The binder covers a surface of the RelE/ParE family toxin from a Myxococcota type II toxin-antitoxin system that runs from the edge of the first β-strand, across two helices, to a further strand and loop. Leucines and alanines lie there among long, mostly basic side chains.

The target sequence is: MKVVFLGRSAAQARAVEAWWRDNQGSSSLFTNELALALRLLKRAPEMGAPYAPRADRGVRRLLLRRTQYHIYYVYDRDKKVIGVLAIWSCLRGKPPKLG

The starting design, a 72-residue minibinder, is: MSEAERRKAEALRKPGIVSGGGDFSIEVANPEEVDEATALFLVRLFRRVEELESEELSDEEFERLARQFRRQ

All structures and changes in binding described here come from computation, not experiment. Each design is compared with the working design, the best so far. Mutated residues belong to the binder, and the partners they touch belong to the target.

The first design combines Phe46Gln, at a second-helix residue resting on Val3, with Arg71Phe, at a loop residue grazing Leu63 and Arg65. The pair is predicted to be harmless. Gln46 has no steady partner, while Phe71 lies against Leu63. Either both changes matter little or they offset each other, and the starting design stays.

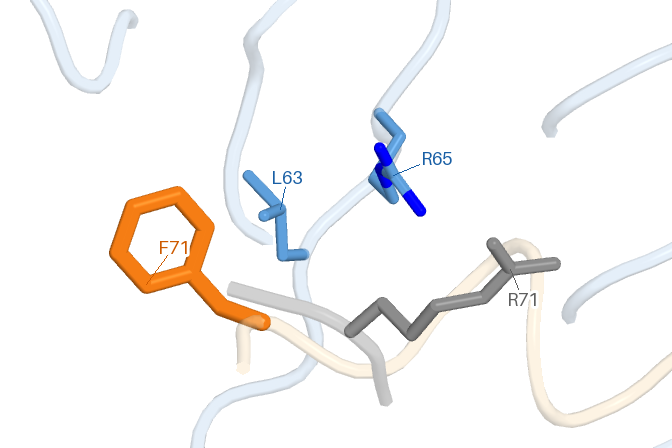
Arg71Phe near target Leu63 and Arg65, with the old side chain gray, the new one orange and target residues blue. Dashes in these pictures mark polar contacts in a single prediction; the description keeps to bonds found in a majority of the models.

Val28Tyr alters a strand residue that brushes Phe5, Leu6 and Gly7, and Phe41Glu replaces a second-helix ring lying on Ala13, Arg14 and Glu17. Together they are expected to reduce affinity. Glu41 forms salt bridges with Arg14 and Arg21, but the binder shifts and its Ala29 loses a backbone hydrogen bond to Phe5. The new ion pairs apparently cannot repay the disturbed fit.

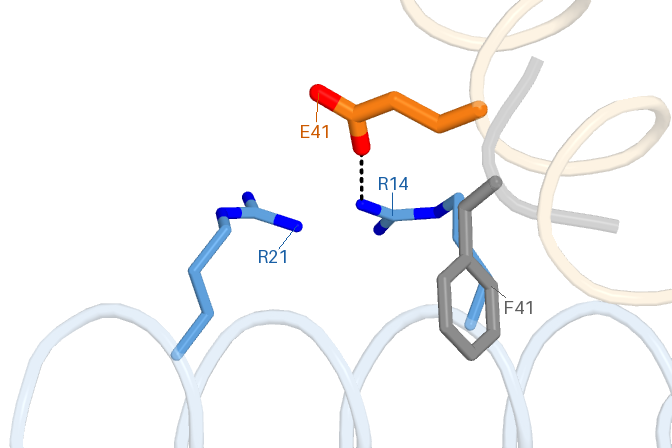
Phe41Glu near target Arg14 and Arg21, with the old binder overlaid on the new pose.

Next come Phe24Met, where the strand meets Met1, Val3 and Lys42, and Glu55Trp, where the loop backbone bonds to Arg39. Predicted affinity hardly moves. Both new residues keep those contacts, probably because methionine is also hydrophobic and a backbone bond needs no particular side chain.

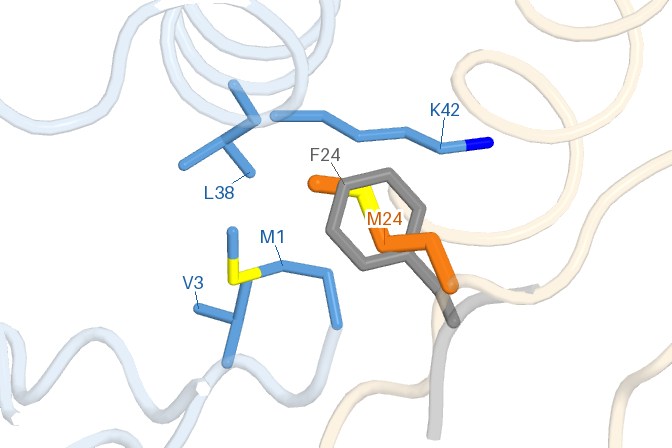
Phe24Met among target Met1, Val3, Leu38 and Lys42.

Another design carries Glu27Gln, Ala29Ser, Arg67Ser and Arg71Phe. Glu27 forms a salt bridge with Lys2, Ala29 touches Phe5 and Leu6, and both arginines graze Arg65. The set is predicted to be helpful and becomes the working design. Gln27 hydrogen-bonds to Lys2, and Ser29 adds bonds to the backbone of Phe5 and Gly7, while Ser67 and Phe71 make little contact. The small hydroxyl may secure the end of the paired strands, although its effect is not isolated.

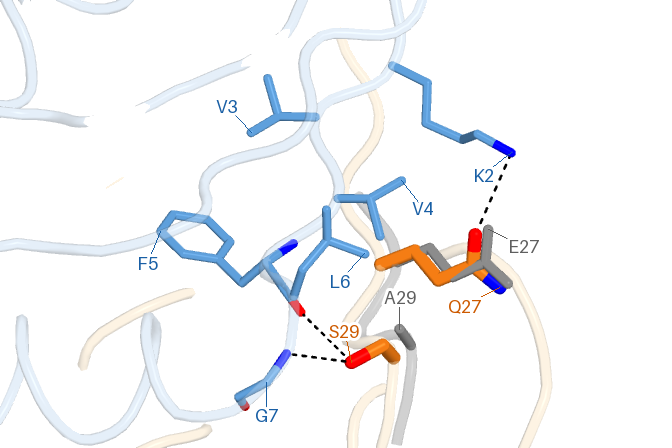
Glu27Gln and Ala29Ser beside target residues Lys2 through Gly7.

Phe24Met returns with Ser25Gly, Leu52Ala and Arg70Lys. Ser25 pairs with the backbone of Met1 and Val3, Leu52 covers Ala35 and Leu36, and Arg70 skims Met47. This design is expected to reduce affinity sharply. Met24 now lacks a steady partner, Gly25 bonds only to Val3, and Ala52 contacts Arg39 instead. Flexible glycine may loosen the strand while alanine leaves hydrophobic surface uncovered.

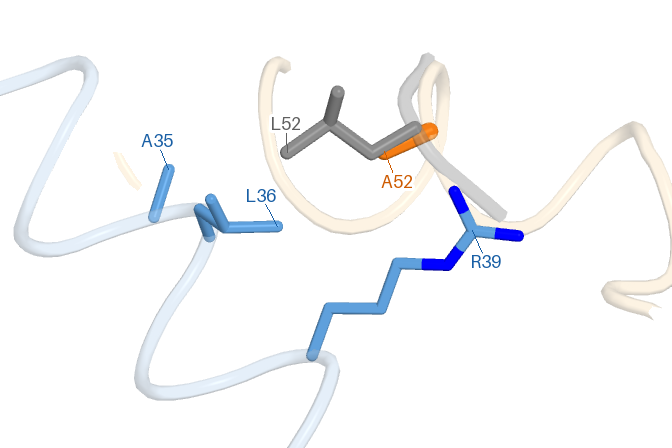
Leu52Ala near target Ala35, Leu36 and Arg39.

Phe41Gln, Arg48Met, Leu52Gln and Glu53Asp all lie in the second helix. The old residues touch, respectively, the Arg14 patch, Asn32 and Ala35, Ala35 and Leu36, and Arg39 and Lys42. The combination is predicted to be harmful. Gln41 bonds to the backbone of Ala13 and Arg14, Met48 reaches Thr31, Gln52 leaves Leu36, and Asp53 pairs with both basic residues. Polar contacts seem a poor exchange for the hydrophobic cover at 41 and 52.

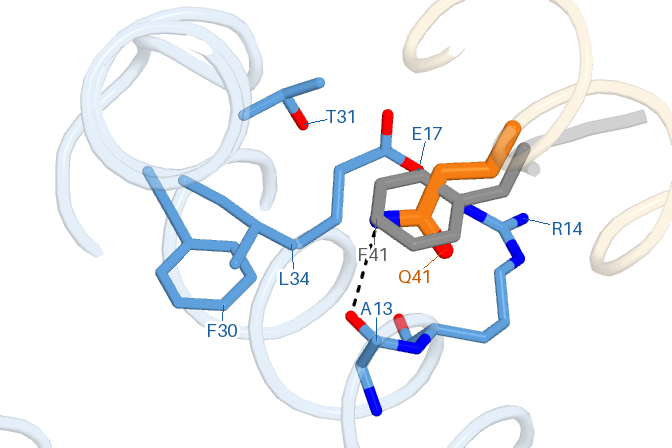
Phe41Gln with target residues including Ala13, Arg14 and Glu17.

Ala66Ser changes a third-helix residue grazing Leu40 and Met47, and Phe71Tyr changes one with no steady partner. The two are predicted to be harmless, and neither is kept. Ser66 remains peripheral, while Tyr71 hydrogen-bonds to Arg61 and His70 and rests on Leu63. The contacts do not explain why these additions bring no gain.

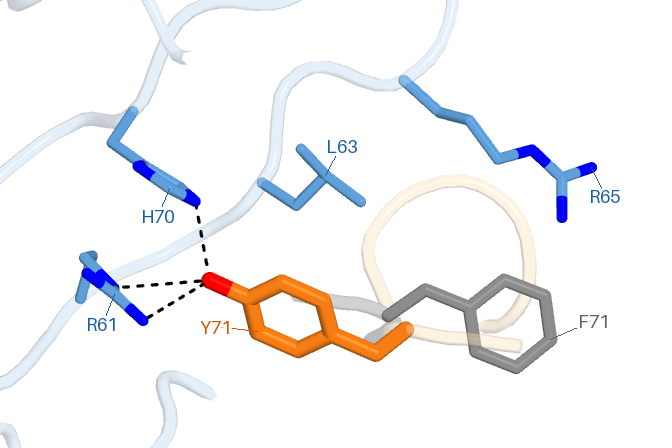
Phe71Tyr near target Arg61, Leu63, Arg65 and His70.

Val49Met enlarges a residue facing Ala35 and Leu38, and Leu65Tyr enlarges one facing Leu36 and Leu40. Affinity is expected to fall. Both keep their partners, but binder Leu45 loses Leu38 and binder Phe46 loses Val3 and Phe5. Although other contacts appear, the extra bulk may disturb neighboring packing.

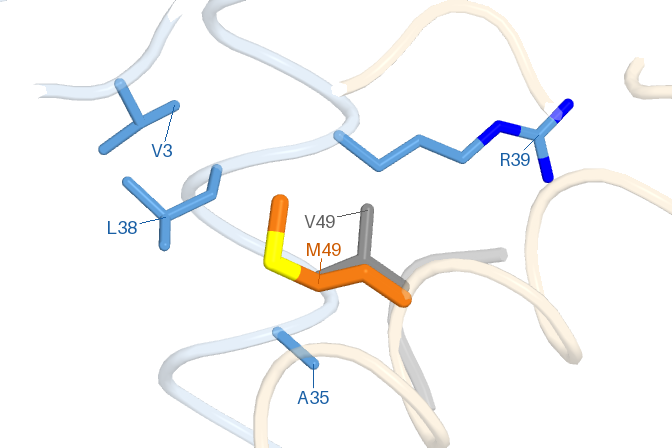
Val49Met among target Val3, Ala35, Leu38 and Arg39.

Leu65Tyr is then combined with Thr38Lys, Phe41Gly and Phe69Leu. Thr38 and Phe41 both lie on Arg14, while Phe69 sits among Glu33, Leu36, Ala37, Leu40, Leu62 and Leu64. The design is predicted to be very harmful. Tyr65 and Leu69 keep their partners, but Lys38 loses a hydrogen bond to Arg14, Gly41 scarcely reaches the target, and the binder shifts. Removing a ring and placing a positive charge beside arginine are both plausible causes.

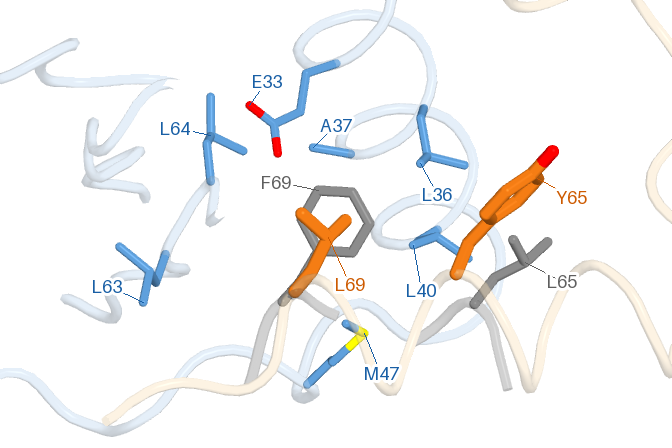
Phe69Leu and Leu65Tyr with target residues including Leu36, Ala37, Leu40 and Leu64.

The next mutations are Ile17Ser, Ala37Lys, Leu57Arg and Phe62Ile. Ile17 touches Lys2, Ala37 grazes Arg14, Leu57 meets Arg39 and Arg43, and Phe62 covers Leu40, Arg43 and Ala44. They are expected to reduce affinity. Ser17 and Arg57 hold no steady contact, Lys37 stays marginal, and Ile62 misses Ala44. Lost packing and added positive charge near a basic surface may both contribute.

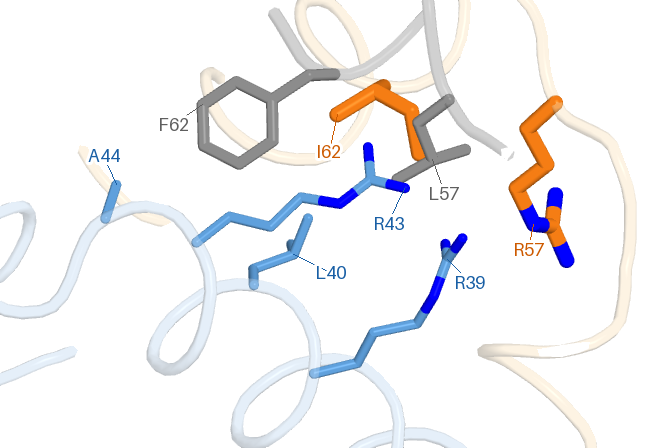
Phe62Ile and Leu57Arg near target Arg39, Leu40, Arg43 and Ala44.

Phe46Val, Phe62Leu and Phe69Ile replace rings lying on Phe5, Leu40 and their neighbors, and Glu53Asp shortens a partner of Lys42. This set is predicted to be harmful. Asp53 gains a salt bridge to Arg39, but Val46 disengages, Leu62 keeps only Arg43, and Ile69 loses Glu33 and Leu64. Since losing the ring at 46 is tolerated in the first design, the third-helix rings are the likelier cause.

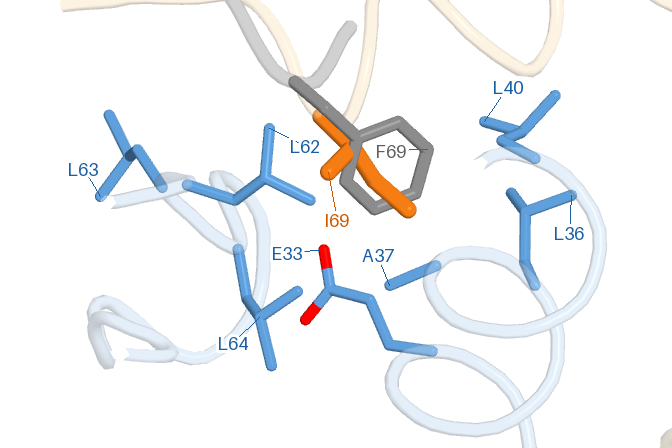
Phe69Ile with target residues including Glu33, Leu36, Leu40 and Leu64.

Gln27Leu replaces a hydrogen-bonding partner of Lys2, and Phe62Tyr adds a hydroxyl to the ring over Leu40, Arg43 and Ala44. Lower affinity is expected. Leu27 keeps its backbone bonds but trades Lys2 for Val4, while Tyr62 bonds to the backbone of Leu40 and leaves Ala44. Either the missing polar contact or the altered seating of the ring could be responsible.

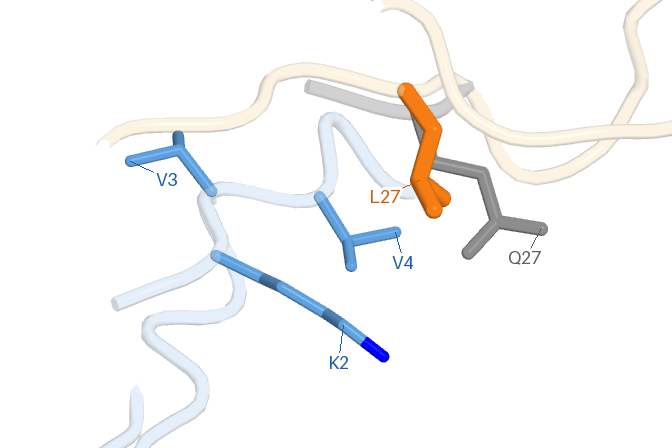
Gln27Leu beside target Lys2, Val3 and Val4.

Glu53Met replaces an acid that lies along Arg39 and pairs with Lys42, and Gln72Asn shortens the terminal residue, which brushes Leu63. The pair is expected to enhance affinity and joins the working design. Met53 rests on Arg39 and Lys42, Asn72 has no steady partner, and binder Ile26 and Arg44 gain contacts with Phe5 and Glu17, respectively. Methionine suits the hydrocarbon stems of basic residues, but the gain may equally reflect the terminal mutation or the wider adjustments.

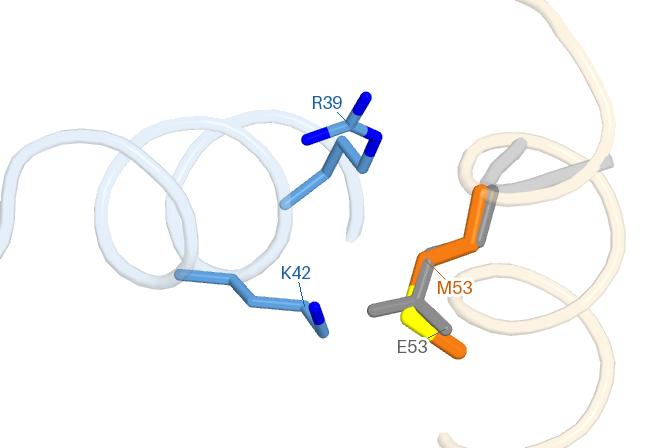
Glu53Met near target Arg39 and Lys42.

Phe62Leu and Phe69Ile, at the rings on Leu40, now accompany Asp23Trp and Gln68Trp, at residues whose backbones bond to Met1 and Arg65. A large reduction in affinity is predicted. Trp23 reaches Lys42 and Trp68 reaches Glu33 and Arg66, yet Leu62 and Ile69 again cover less of the target. Bulk at the rim apparently cannot replace that packing.

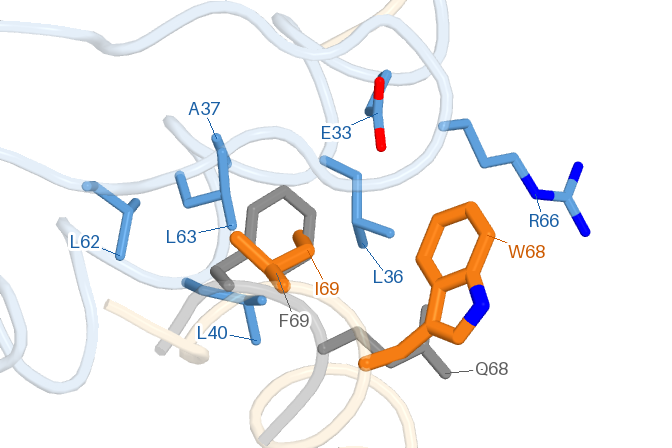
Phe69Ile and Gln68Trp with target residues including Glu33, Leu36, Leu40 and Arg66.

Ser25Pro changes the strand residue paired with Met1 and Val3, and Leu65Gln changes the leucine on Leu36 and Leu40. The design is predicted to be harmful. Pro25 touches Lys2 and keeps the bond to Val3 but loses that to Met1, while Gln65 only grazes its partners. Proline has no amide hydrogen to donate and glutamine suits leucines poorly, so both may cost something.

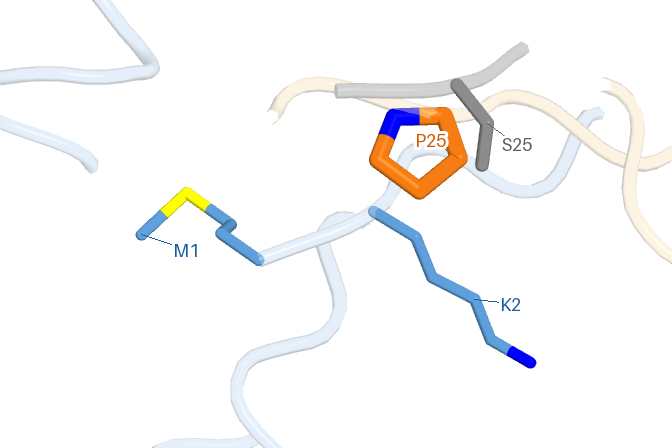
Ser25Pro beside target Met1 and Lys2.

Phe24Leu, Leu45Thr, Asp59Glu and Arg70Gln come together next. Phe24 covers Met1, Val3 and Lys42, and Leu45 nestles among Phe5, Leu34, Ala35 and Leu38. Asp59 pairs with Arg43, and the Arg70 backbone bonds to Arg65. Affinity is expected to drop steeply. Leu24 loses Val3, Thr45 retains only Leu34, and Glu59 and Gln70 lose the polar links. Small, polar threonine probably fills its hydrophobic site badly, though all four positions give up contacts.

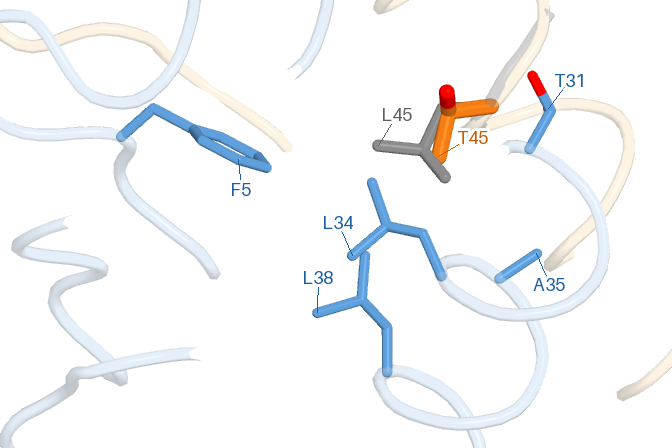
Leu45Thr among target Phe5, Thr31, Leu34, Ala35 and Leu38.

Ala37Gly trims a residue skimming Arg14, and Met53Asp puts an acid back against Arg39 and Lys42. These mutations are predicted to be harmless, and the working design stands. The Gly37 backbone bonds to Arg14, and Asp53 forms salt bridges with both basic residues. Position 53 thus seems able to use either charge pairing or nonpolar packing.

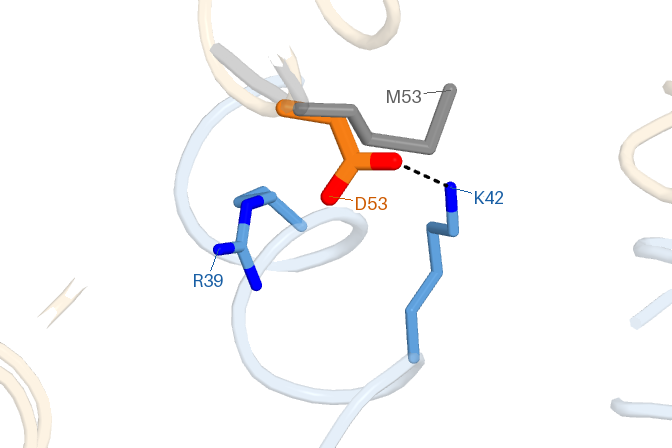
Met53Asp near target Arg39 and Lys42.

Asp23Glu, Ser25Val and Gln27Ile alter residues paired with the target's first strand, and Phe69Met replaces the ring in the leucine-rich patch. The result is predicted to be strongly harmful. The backbone pairing survives and Glu23 gains a salt bridge to Lys42, but Ile27 exchanges Lys2 for Val4, and Met69 loses Glu33. Losing the ring may matter, although these modest contact changes do not explain so large an effect.

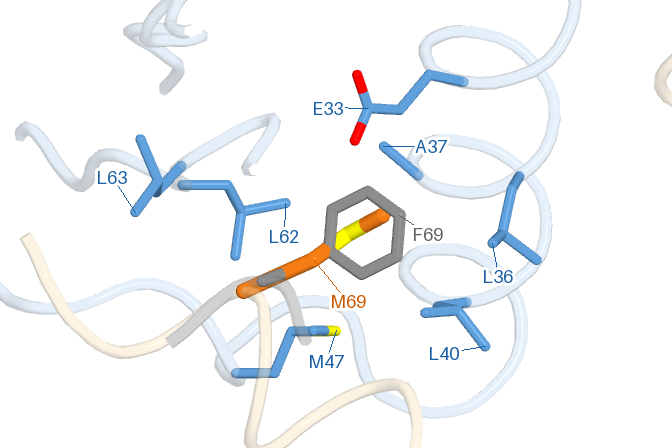
Phe69Met with target residues including Glu33, Leu36, Ala37 and Leu40.

Ser25Pro, again opposite Met1 and Val3, is paired with Glu55Gln, at a loop residue now just grazing Arg39. This design is expected to reduce affinity. Gln55 stays marginal, while Pro25 once more touches Lys2 and loses the bond to Met1. The repeated loss points to interrupted strand pairing as the likely cause.

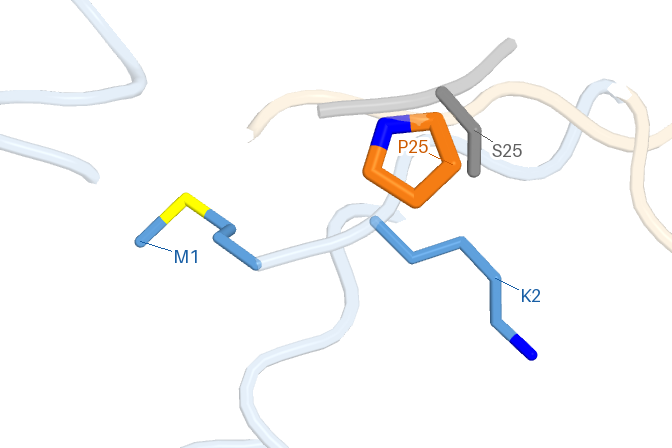
Ser25Pro next to target Met1 and Lys2.

The best design overall carries Glu27Gln, Ala29Ser, Glu53Met, Arg67Ser, Arg71Phe and Gln72Asn. Together they are expected to enhance affinity greatly over the start, and the interface is modelled with confidence.

Its sequence is: MSEAERRKAEALRKPGIVSGGGDFSIQVSNPEEVDEATALFLVRLFRRVEELMSEELSDEEFERLASQFRFN

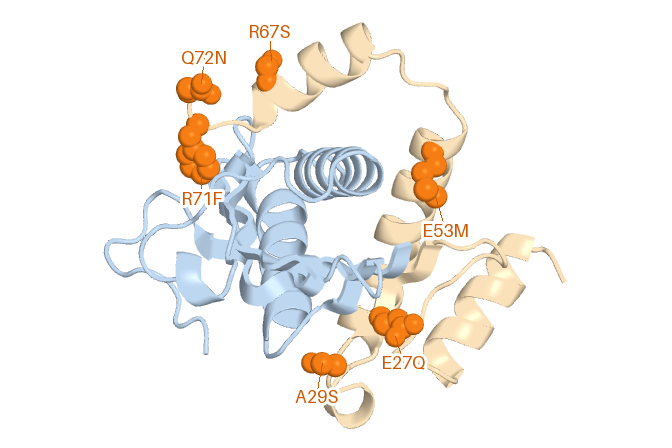
The final complex, with the target pale blue, the binder pale orange and side chains that differ from the start as orange spheres.

The predictions favor a binder that pairs a strand with target Met1, Val3 and Phe5 through the backbone of positions 23 to 29. Serine at 25 and 29, glutamine at 27 and a large hydrophobic residue at 24 suit this edge. Against the target's helices they favor binder Phe41, Leu45, Val49 and Leu52, followed by Leu57, Phe62, Leu65 and Phe69, with Asp59 facing target Arg43. Binder positions 46, 53, 55 and 71 appear more permissive.

Designs fare worse in the predictions when they put proline or glycine at 25, replace phenylalanine at 41, 62 or 69, shrink or polarize the interface leucines, or enlarge 49 and 65 together. Because the mutations come in groups, these preferences are inferences, but new salt bridges and rim contacts repeatedly fail to make up for lost hydrophobic packing.